The target is a positive transcriptional regulator of the MutR family from Streptococcus.

Target sequence: MTLKHYLVKCHQLEAAFPSQKFYKLNTIIVRALIYQCNQQEKIAKKDVQFLVDYLFSVDEWGRYELWLFTYGASLMTNSMVETFACEMISRTQFYQEIPENRHLVNQMLFNIINVCIERSHFSLAFKLLNYADNLKQNETDLFMRNAIKYCRGYYLFKTGNLSGLQVMEKCAEVMIFLECHSIAQQMLDRISELKQEASHMQKELTHL

Starting binder sequence: MSFLFMFLQLALEGAYEAKQAIKPRKRRDDDDDDDEDDEFYEANEEFFEILIELVEALLRILEKQRR

Structure prediction before any mutation:
Amino acid sequence: MTLKHYLVKCHQLEAAFPSQKFYKLNTIIVRALIYQCNQQEKIAKKDVQFLVDYLFSVDEWGRYELWLFTYGASLMTNSMVETFACEMISRTQFYQEIPENRHLVNQMLFNIINVCIERSHFSLAFKLLNYADNLKQNETDLFMRNAIKYCRGYYLFKTGNLSGLQVMEKCAEVMIFLECHSIAQQMLDRISELKQEASHMQKELTHL
Amino acid sequence: MSFLFMFLQLALEGAYEAKQAIKPRKRRDDDDDDDEDDEFYEANEEFFEILIELVEALLRILEKQRR
């Protein structure tokens, strides 16, 4: 069974209900997720434009629009991501007063920060990291507090401060201590990849 | 594959929470479903089921690739 099985299901629903924009939007998000895992799957520019046009058409974003932005941002230009992210973080009441919205906002921040760092869009990544620090997370939101610190460590590393790896290692140690072994291993694997990247770049520079 | 495993783990939790968030919250005495509301909820409930299965499949693929 291939990942295309899930796209076939989405396309069948879209074909059955062609006037319902939600099936088309949902298909676009499935493609976005597959694209992040396997860059052989390409997204048509018209479909990206359909998603962007929908998000612009909504005056007040609800949870669905926040979700669409979170998982569709990998398809958007840096300019578009910045426009939506800045609009989203300028609106405080919806995102702070209801616990379910705080969870969605935190997931959005985590995903968009990572998209920014991957694209070297460091100015927006820095702005979003500072916004996340100022959200006044509950003391008991341990996972998200640790995840944002991990993202900041990654930001530091990608902007040339290798001490960022030590921050990321501390975040992995927190997960190990809490016996979150699957997440801890994922964090450690990523740290190992970054250490190899740093070592490789150092070897390339010594040949100059 | 920068944060992809952790991204997908959060996406799985997010899909579960988004499925609940898309279901009708009571809007001012809106206990009755109209046809558009029913189609919206049905479309997104089935979508989030597809999404959960997809993310689980992606996590298994990425786990195998991380030998």
């Amino acid at each position: 069974m291939t990942l295309k099985h899930y796209l076939v299901k989405c396309h069948q629903l879209e074909a059955a209900f062609p006037s319902q924009k939600f099936y088309k939007l949902n298909t676009i998000i499935v493609r976005a997720l597959i694209y992040q895992c396997n860059q052989q799957e390409k997204i048509a520019k018209k479909d990206v434009q359909f998603l962007v046009d929908y998000l612009f058409s909504v005056d007040e974003w609800g949870r669905y629009e926040l979700w669409l932005f979170t998982y569709g941002a990998s398809l958007m230009t840096n300019s578009m991501v910045e426009t939506f992210a800045c609009e989203m973080i300028s609106r405080t009441q919806f995102y702070q007063e209801i616990p379910e919205n705080r969870h969605l906002v935190n997931q959005m921040l985590f995903n968009i920060i990572n998209v920014c760092i991957e694209r070297s869009h460091f100015s927006l990544a820095f702005k979003l990291l500072n916004y996340a620090d100022n959200l006044k997370q509950n003391e008991t939101d341990l996972f998200m507090r640790n995840a944002i610190k991990y993202c900041r460590g990654y930001y530091l590393f990608k902007t040339g401060n290798l001490s960022g790896l030590q921050v990321m290692e501390k975040c992995a140690e927190v997960m190990i201590f809490l016996e979150c072994h699957s997440i801890a291993q994922q964090m450690l694997d990523r740290i190992s990849e970054l250490k190899q990247e740093a070592s490789h770049m150092q070897k390339e520079l010594t040949h100059l | 594959m920068s944060f992809l495993f952790m991204f997908l783990q959060l996406a799985l939790e997010g899909a579960y929470e988004a499925k609940q968030a898309i279901k009708p919250r009571k809007r001012r005495d809106d206990d009755d479903d109209d046809d558009e509301d029913d189609e919206f909820y049905e479309a997104n409930e089935e979508f989030f089921e597809i999404l959960i299965e997809l993310v689980e499949a992606l996590l298994r693929i990425l786990e195998k690739q991380r030998r």

All structures here are computed models of the binder with its target, and the binding outcomes are predicted from them rather than measured.

## Design 1: A11L

The substitution A11L, in helix 1 of the binder, leaves predicted binding unchanged. Alanine rests against target Y71, and the longer leucine keeps that contact while reaching target L33. Elsewhere, binder F3 gains target R190, but binder M6 and A21 lose target F143 and R63, respectively. These gains and losses may cancel. The starting sequence remains the parent sequence.

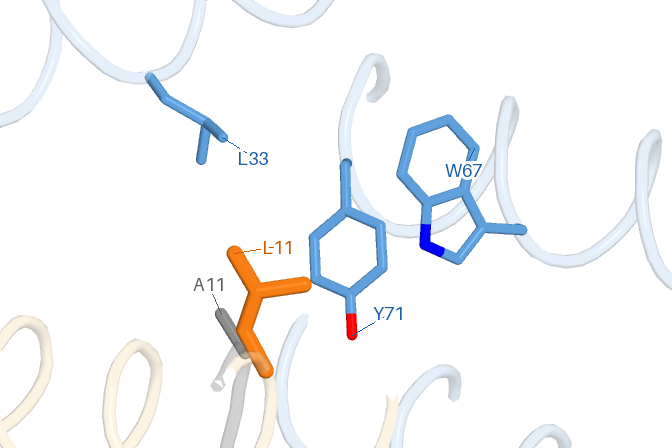
A11L beside target L33, W67 and Y71, with the old side chain in gray, the new one in orange and target residues in blue. Each close-up shows one of several predicted models, with close polar atoms joined by dashes; some don't hold up in repeat predictions, and the text doesn't count them.

## Design 2: R66E

R66E reverses a charge at the end of helix 2, with no appreciable effect on predicted binding. Arginine forms a salt bridge with target D189, whereas glutamate lies against target Q186 and places a negative charge near D189. Binder E17 also gains contact with target H103. The tolerance suggests that this terminal salt bridge contributes little. R66 is retained.

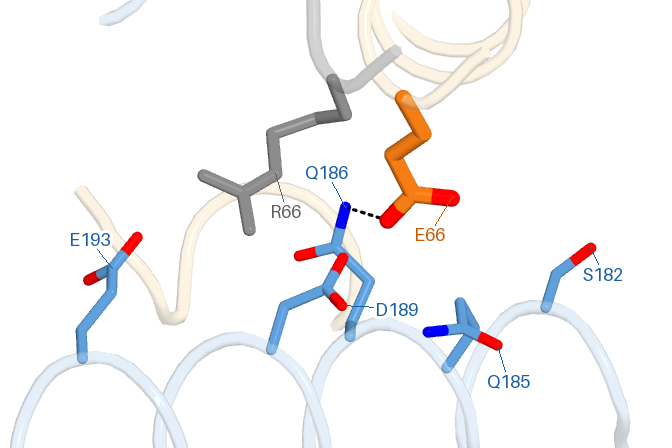
R66E with target Q185, Q186 and D189.

## Design 3: G14P

With G14P in helix 1, predicted binding is unchanged. Glycine only grazes target W67 and Q107, while proline contacts target H103. Binder M6 and A21 lose their contacts with target F143 and R63. Proline usually strains a helix, but no net penalty appears here, and the parent sequence is kept.

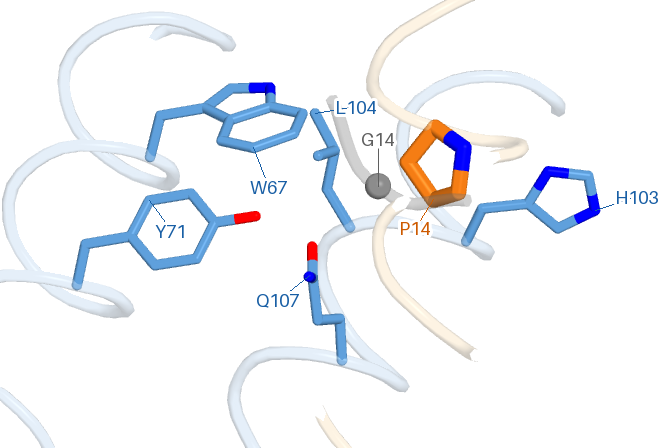
G14P with target W67, H103 and Q107.

## Design 4: F3N

F3N, near the start of helix 1, scores level with the parent sequence. The phenylalanine ring lies against target N114, Y150 and Y154. Asparagine gives up both tyrosines but hydrogen-bonds to N114, so a polar interaction may compensate for aromatic packing at this site. The binder also gains an E17 contact with target H103 and loses its R66 salt bridge. The substitution is not adopted.

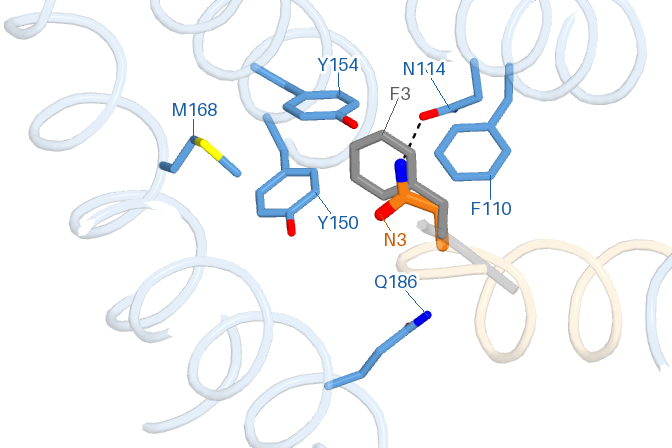
F3N among target N114, Y150 and Y154.

## Design 5: A11S

Predicted binding is unaffected by A11S. Serine sits against target Y71 as alanine does, and its hydroxyl finds no hydrogen-bond partner on the target. Binder F5 gains target I183, and a backbone hydrogen bond joins binder L10 to target H103, without evident benefit. A11 stays in the parent sequence.

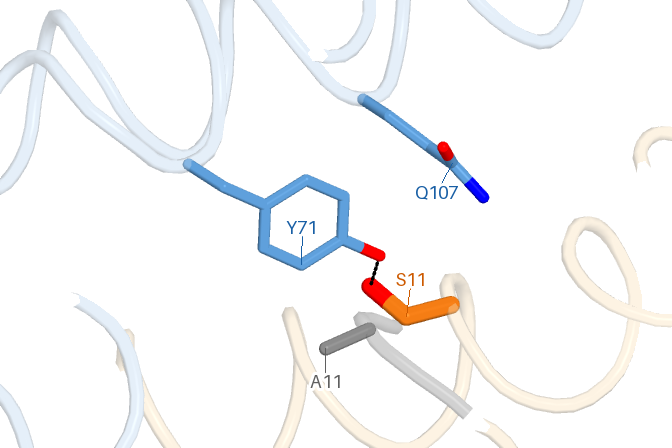
A11S next to target Y71 and Q107.

## Design 6: I61V

I61V shortens a side chain late in helix 2 and leaves predicted binding unchanged. Isoleucine reaches target L3, but valine, one carbon smaller, has no persistent contact with the target. The loss is either minor or offset by new interactions, as binder L62 meets target C37 and binder E17 hydrogen-bonds to target H103. I61 is retained.

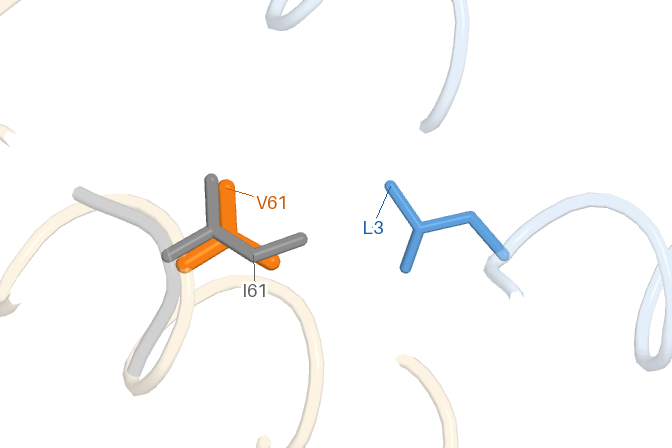
I61V and target L3.

## Design 7: L10H

The helix 1 substitution L10H is neither superior nor inferior by the score. Leucine contacts the rings of target F110 and F143. Histidine keeps F143 and exchanges F110 for a backbone hydrogen bond with target Q107, and the binder's R66 salt bridge disappears. The more polar residue appears to be accommodated without advantage and is not carried forward.

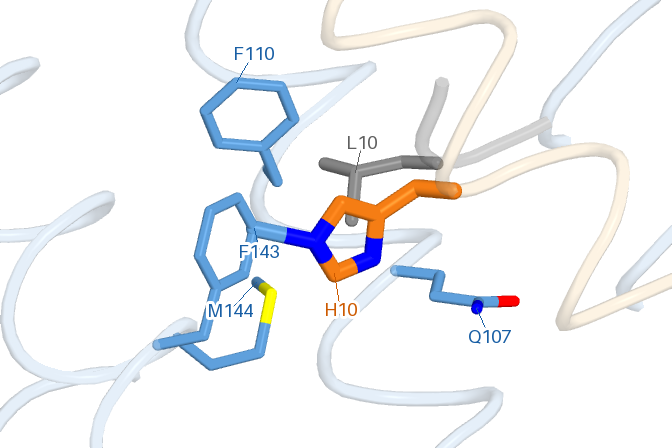
L10H with target Q107, F110 and F143.

## Design 8: F7P and V55P

F7P in helix 1 and V55P in helix 2 together greatly reduce predicted binding. In the parent sequence, F7 contacts target Y71 and N111, while V55 has no stable target partner. The variant cannot be placed reliably on the target, so its contacts are unknown. Proline lacks the backbone amide hydrogen that helical bonding needs, which makes disruption of one or both helices plausible. The two effects cannot be separated, and both substitutions are discarded.

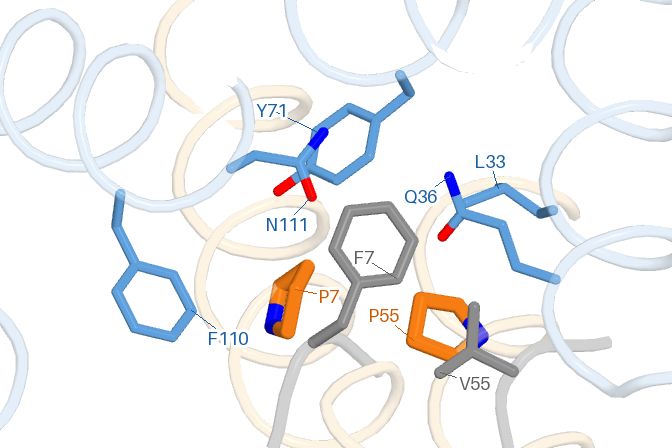
F7P and V55P, with target residues including Y71 and N111.

## Design 9: F7M

F7M improves predicted binding. Methionine preserves the contacts that phenylalanine makes from helix 1 to target Y71 and N111, and it adds target Q36. Its flexible, unbranched side chain may fit this mixed aromatic and polar surface better than a rigid ring. This design becomes the parent sequence.

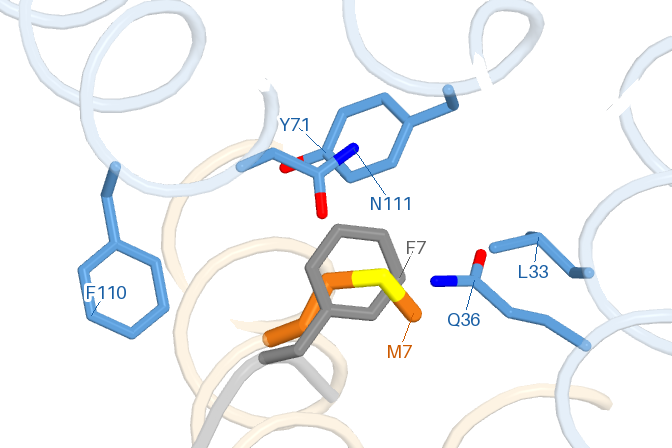
F7M among target Q36, Y71 and N111.

## Design 10: G14D

Adding G14D to the new parent sequence leaves predicted binding unchanged. Glycine makes only marginal contact with target Q107. Aspartate lies against target W67 and L104 and hydrogen-bonds to target Y71 and Q107, while binder A11 gains a backbone hydrogen bond with Y71. The added contacts bring no benefit, possibly because removing water from a carboxylate is costly. G14 is retained.

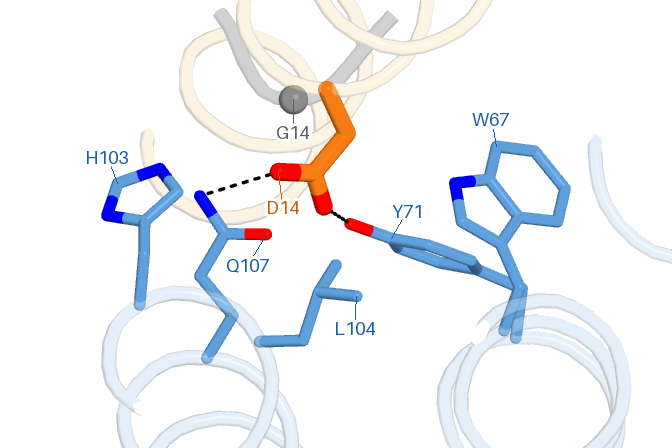
G14D with target W67, Y71, L104 and Q107.

## Design 11: F47G

F47G, in helix 2, is inferior to the parent sequence by the score. Phenylalanine fills a largely hydrophobic site formed by target C10, N26, V30 and W67, whereas glycine only brushes N26. Removing the ring probably leaves this site empty and may also loosen the helix. New backbone hydrogen bonds between binder helix 1 and target Y71 and Q186 do not make up the difference, and F47 is kept.

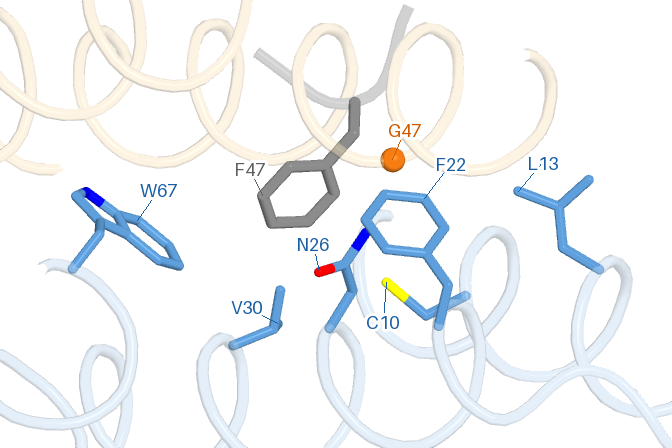
F47G among target C10, N26, V30 and W67.

## Design 12: S2A

With S2A, at the start of helix 1, predicted binding is improved. Serine contacts target Q186 and R190, and alanine keeps only Q186, so the local contacts do not explain the gain. Elsewhere, binder F3 meets target C151, binder E39 meets target F17, and binder F40 forms a backbone hydrogen bond with target Y23. Alanine's preference for helices or a small shift in the binder's seating may contribute. S2A joins F7M in the parent sequence.

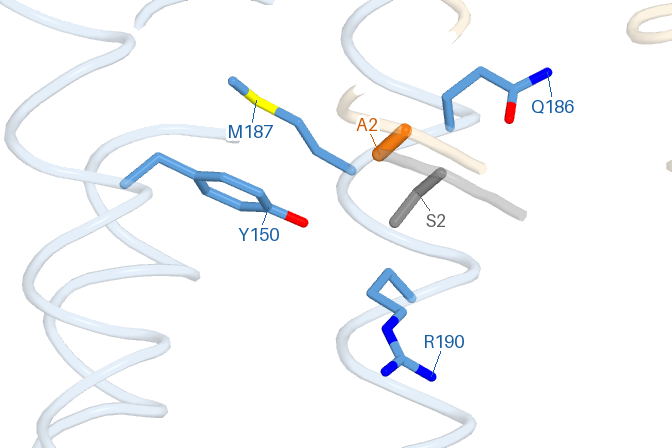
S2A near target Q186 and R190.

## Design 13: L10M

L10M is superior by the score. In the current parent sequence, leucine contacts target Q107, F143 and M144, and methionine keeps these while extending to target F110. Binder N44 gains a hydrogen bond to target Y23, although binder A21, I22 and P24 lose interactions with target Y64, W67 and F22. Given the neutral result for histidine in an earlier background, this site appears to prefer a flexible hydrophobic chain that can settle between its rings. L10M is carried forward.

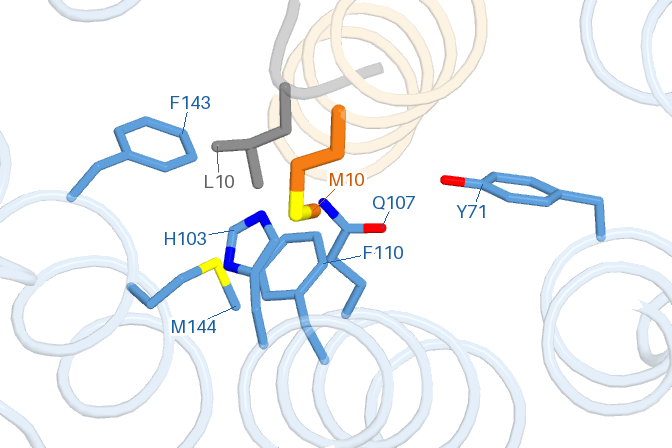
L10M among target Q107, F110, F143 and M144.

## Design 14: F3E and I22A

Combining F3E and I22A, at opposite ends of helix 1, improves predicted binding. Glutamate keeps the contacts of phenylalanine with target N114, Y150 and Y154 but loses target F110 and C151. It adds a hydrogen bond to Y150 and a salt bridge with target R190, which may outweigh its proximity to the negative charge of target E118. Binder A2, N44 and E46 lose interactions with target Y150, Y23 and L13, respectively.

Neither isoleucine nor alanine at binder position 22 engages the target consistently. The polar interactions of E3 are a plausible explanation, but neither substitution is tested alone, and I22A could act through the binder's fold. Both enter the parent sequence.

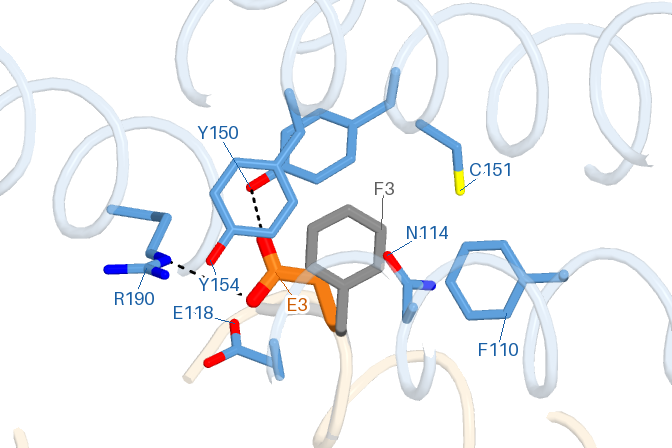
F3E with target N114, E118, Y150, Y154 and R190.

## Design 15: F47M

F47M sharply reduces predicted binding. Phenylalanine here spans target C10, L13, N26, V30 and W67, while methionine holds only N26 and V30. Binder A43 also loses target F17. Binder E46, I50 and L54 pick up target L13, C10 and L33, respectively, without rescuing the design. Together with F47G, this suggests that the site needs a broad, flat ring and that hydrophobicity alone is insufficient. F47 is retained.

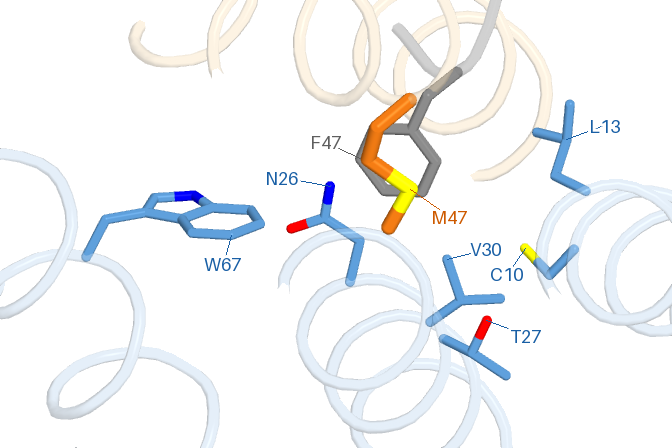
F47M among target C10, L13, N26, V30 and W67.

## Design 16: A11L

A11L, now made in the updated parent sequence, again leaves predicted binding unchanged. Leucine contacts target L33 and W67 as well as Y71, but lacks the backbone hydrogen bond that alanine makes with Y71. Binder M7 loses target L33, and binder E46 gains target L13. The larger residue may partly be taking over a neighbor's contact, with little net gain. The substitution is not adopted.

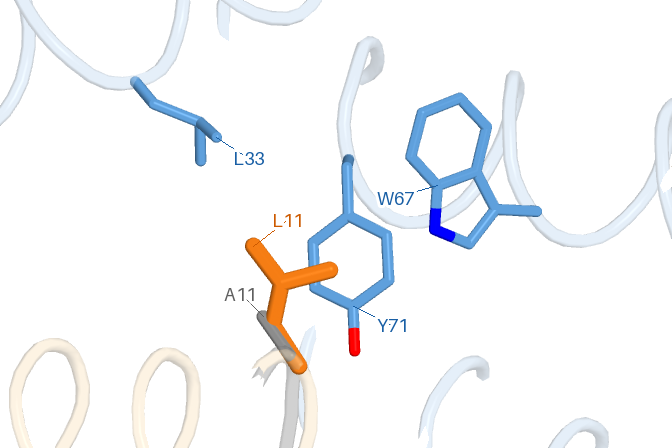
A11L against target L33, W67 and Y71.

## Design 17: F5Y and A11L

Pairing F5Y with A11L in helix 1 makes no appreciable difference to predicted binding. Tyrosine contacts target S182, I183 and Q186, just as phenylalanine does, and its hydroxyl adds no hydrogen bond to the target. Leucine again trades the backbone hydrogen bond for contact with target L33 and W67. Binder M7 loses L33, and binder E63 loses its hydrogen bond to target S182. Neither substitution is kept.

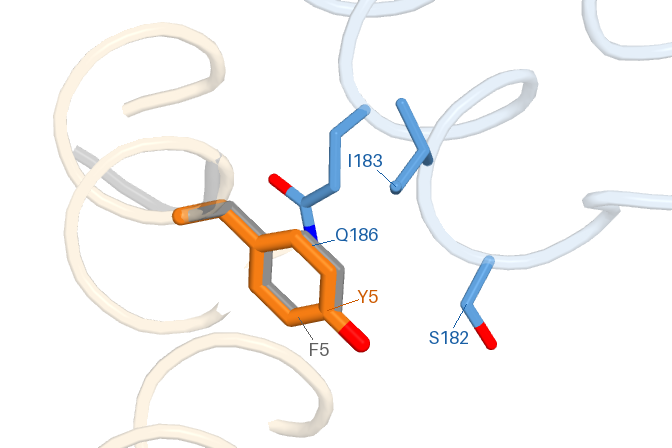
F5Y beside target S182, I183 and Q186.

## Design 18: L58F

With L58F in helix 2, predicted binding is reduced. Leucine fits against target L3, L33 and C37. Phenylalanine keeps these and adds target I34, and binder E46 gains target L13, but binder I61 loses target L3. Because that loss is tolerated in I61V, it is unlikely to be the whole explanation. The ring may simply be too bulky for the site. L58 is retained.

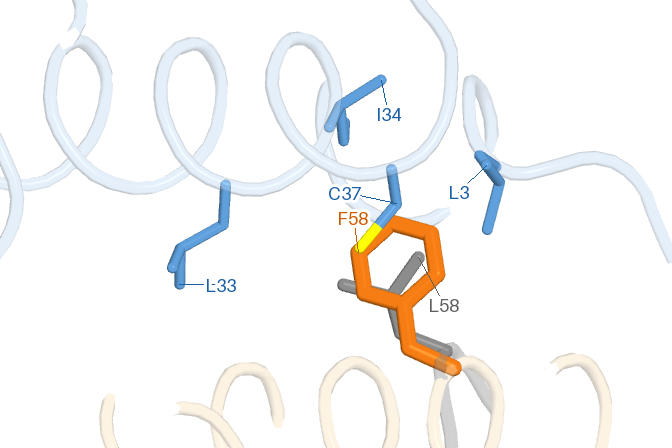
L58F among target L3, L33, I34 and C37.

## Final design and target preferences

Design 14 is the best overall. It carries S2A, F3E, F7M, L10M and I22A, its predicted binding is greatly improved over the starting sequence, and its interface is modeled with confidence.

Final binder sequence: MAELFMMLQMALEGAYEAKQAAKPRKRRDDDDDDDEDDEFYEANEEFFEILIELVEALLRILEKQRR

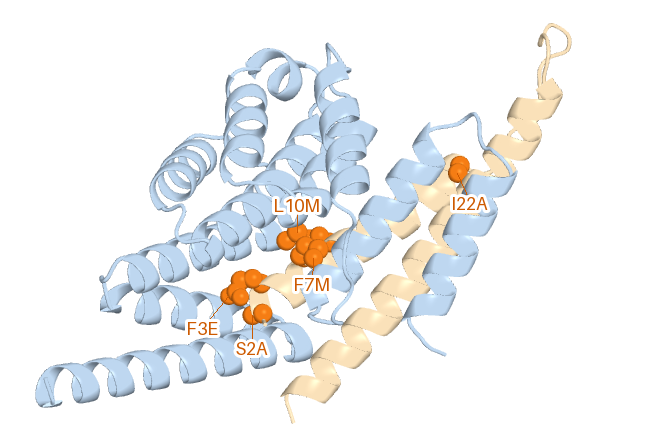
The final complex, with the target in pale blue, the binder in pale orange and side chains that differ from the start as orange spheres.

The predictions favor a binder that engages this target with two helices. On helix 1, they favor flexible hydrophobic side chains in the middle: M7 against target L33, Y71 and N111, and M10 against target Q107, F110, F143 and M144. Binder L4, F5 and M6 extend this face. Alanine is preferred to serine at position 2. Position 3 accepts a polar residue, and glutamate paired with target Y150 and R190 is favored, at least in combination with I22A.

On helix 2, the predictions favor an aromatic ring at position 47, seated among target C10, L13, N26, V30 and W67, and leucine over phenylalanine at position 58. Binder I50 and L54 continue the hydrophobic face between them, although neither is varied.

Extra contacts at binder positions 11 and 14 bring no predicted gain, and losing the I61 contact or the R66 salt bridge carries no evident cost. The changes the predictions disfavor are removing the ring at position 47, adding a ring at position 58, and placing prolines in both helices at positions 7 and 55.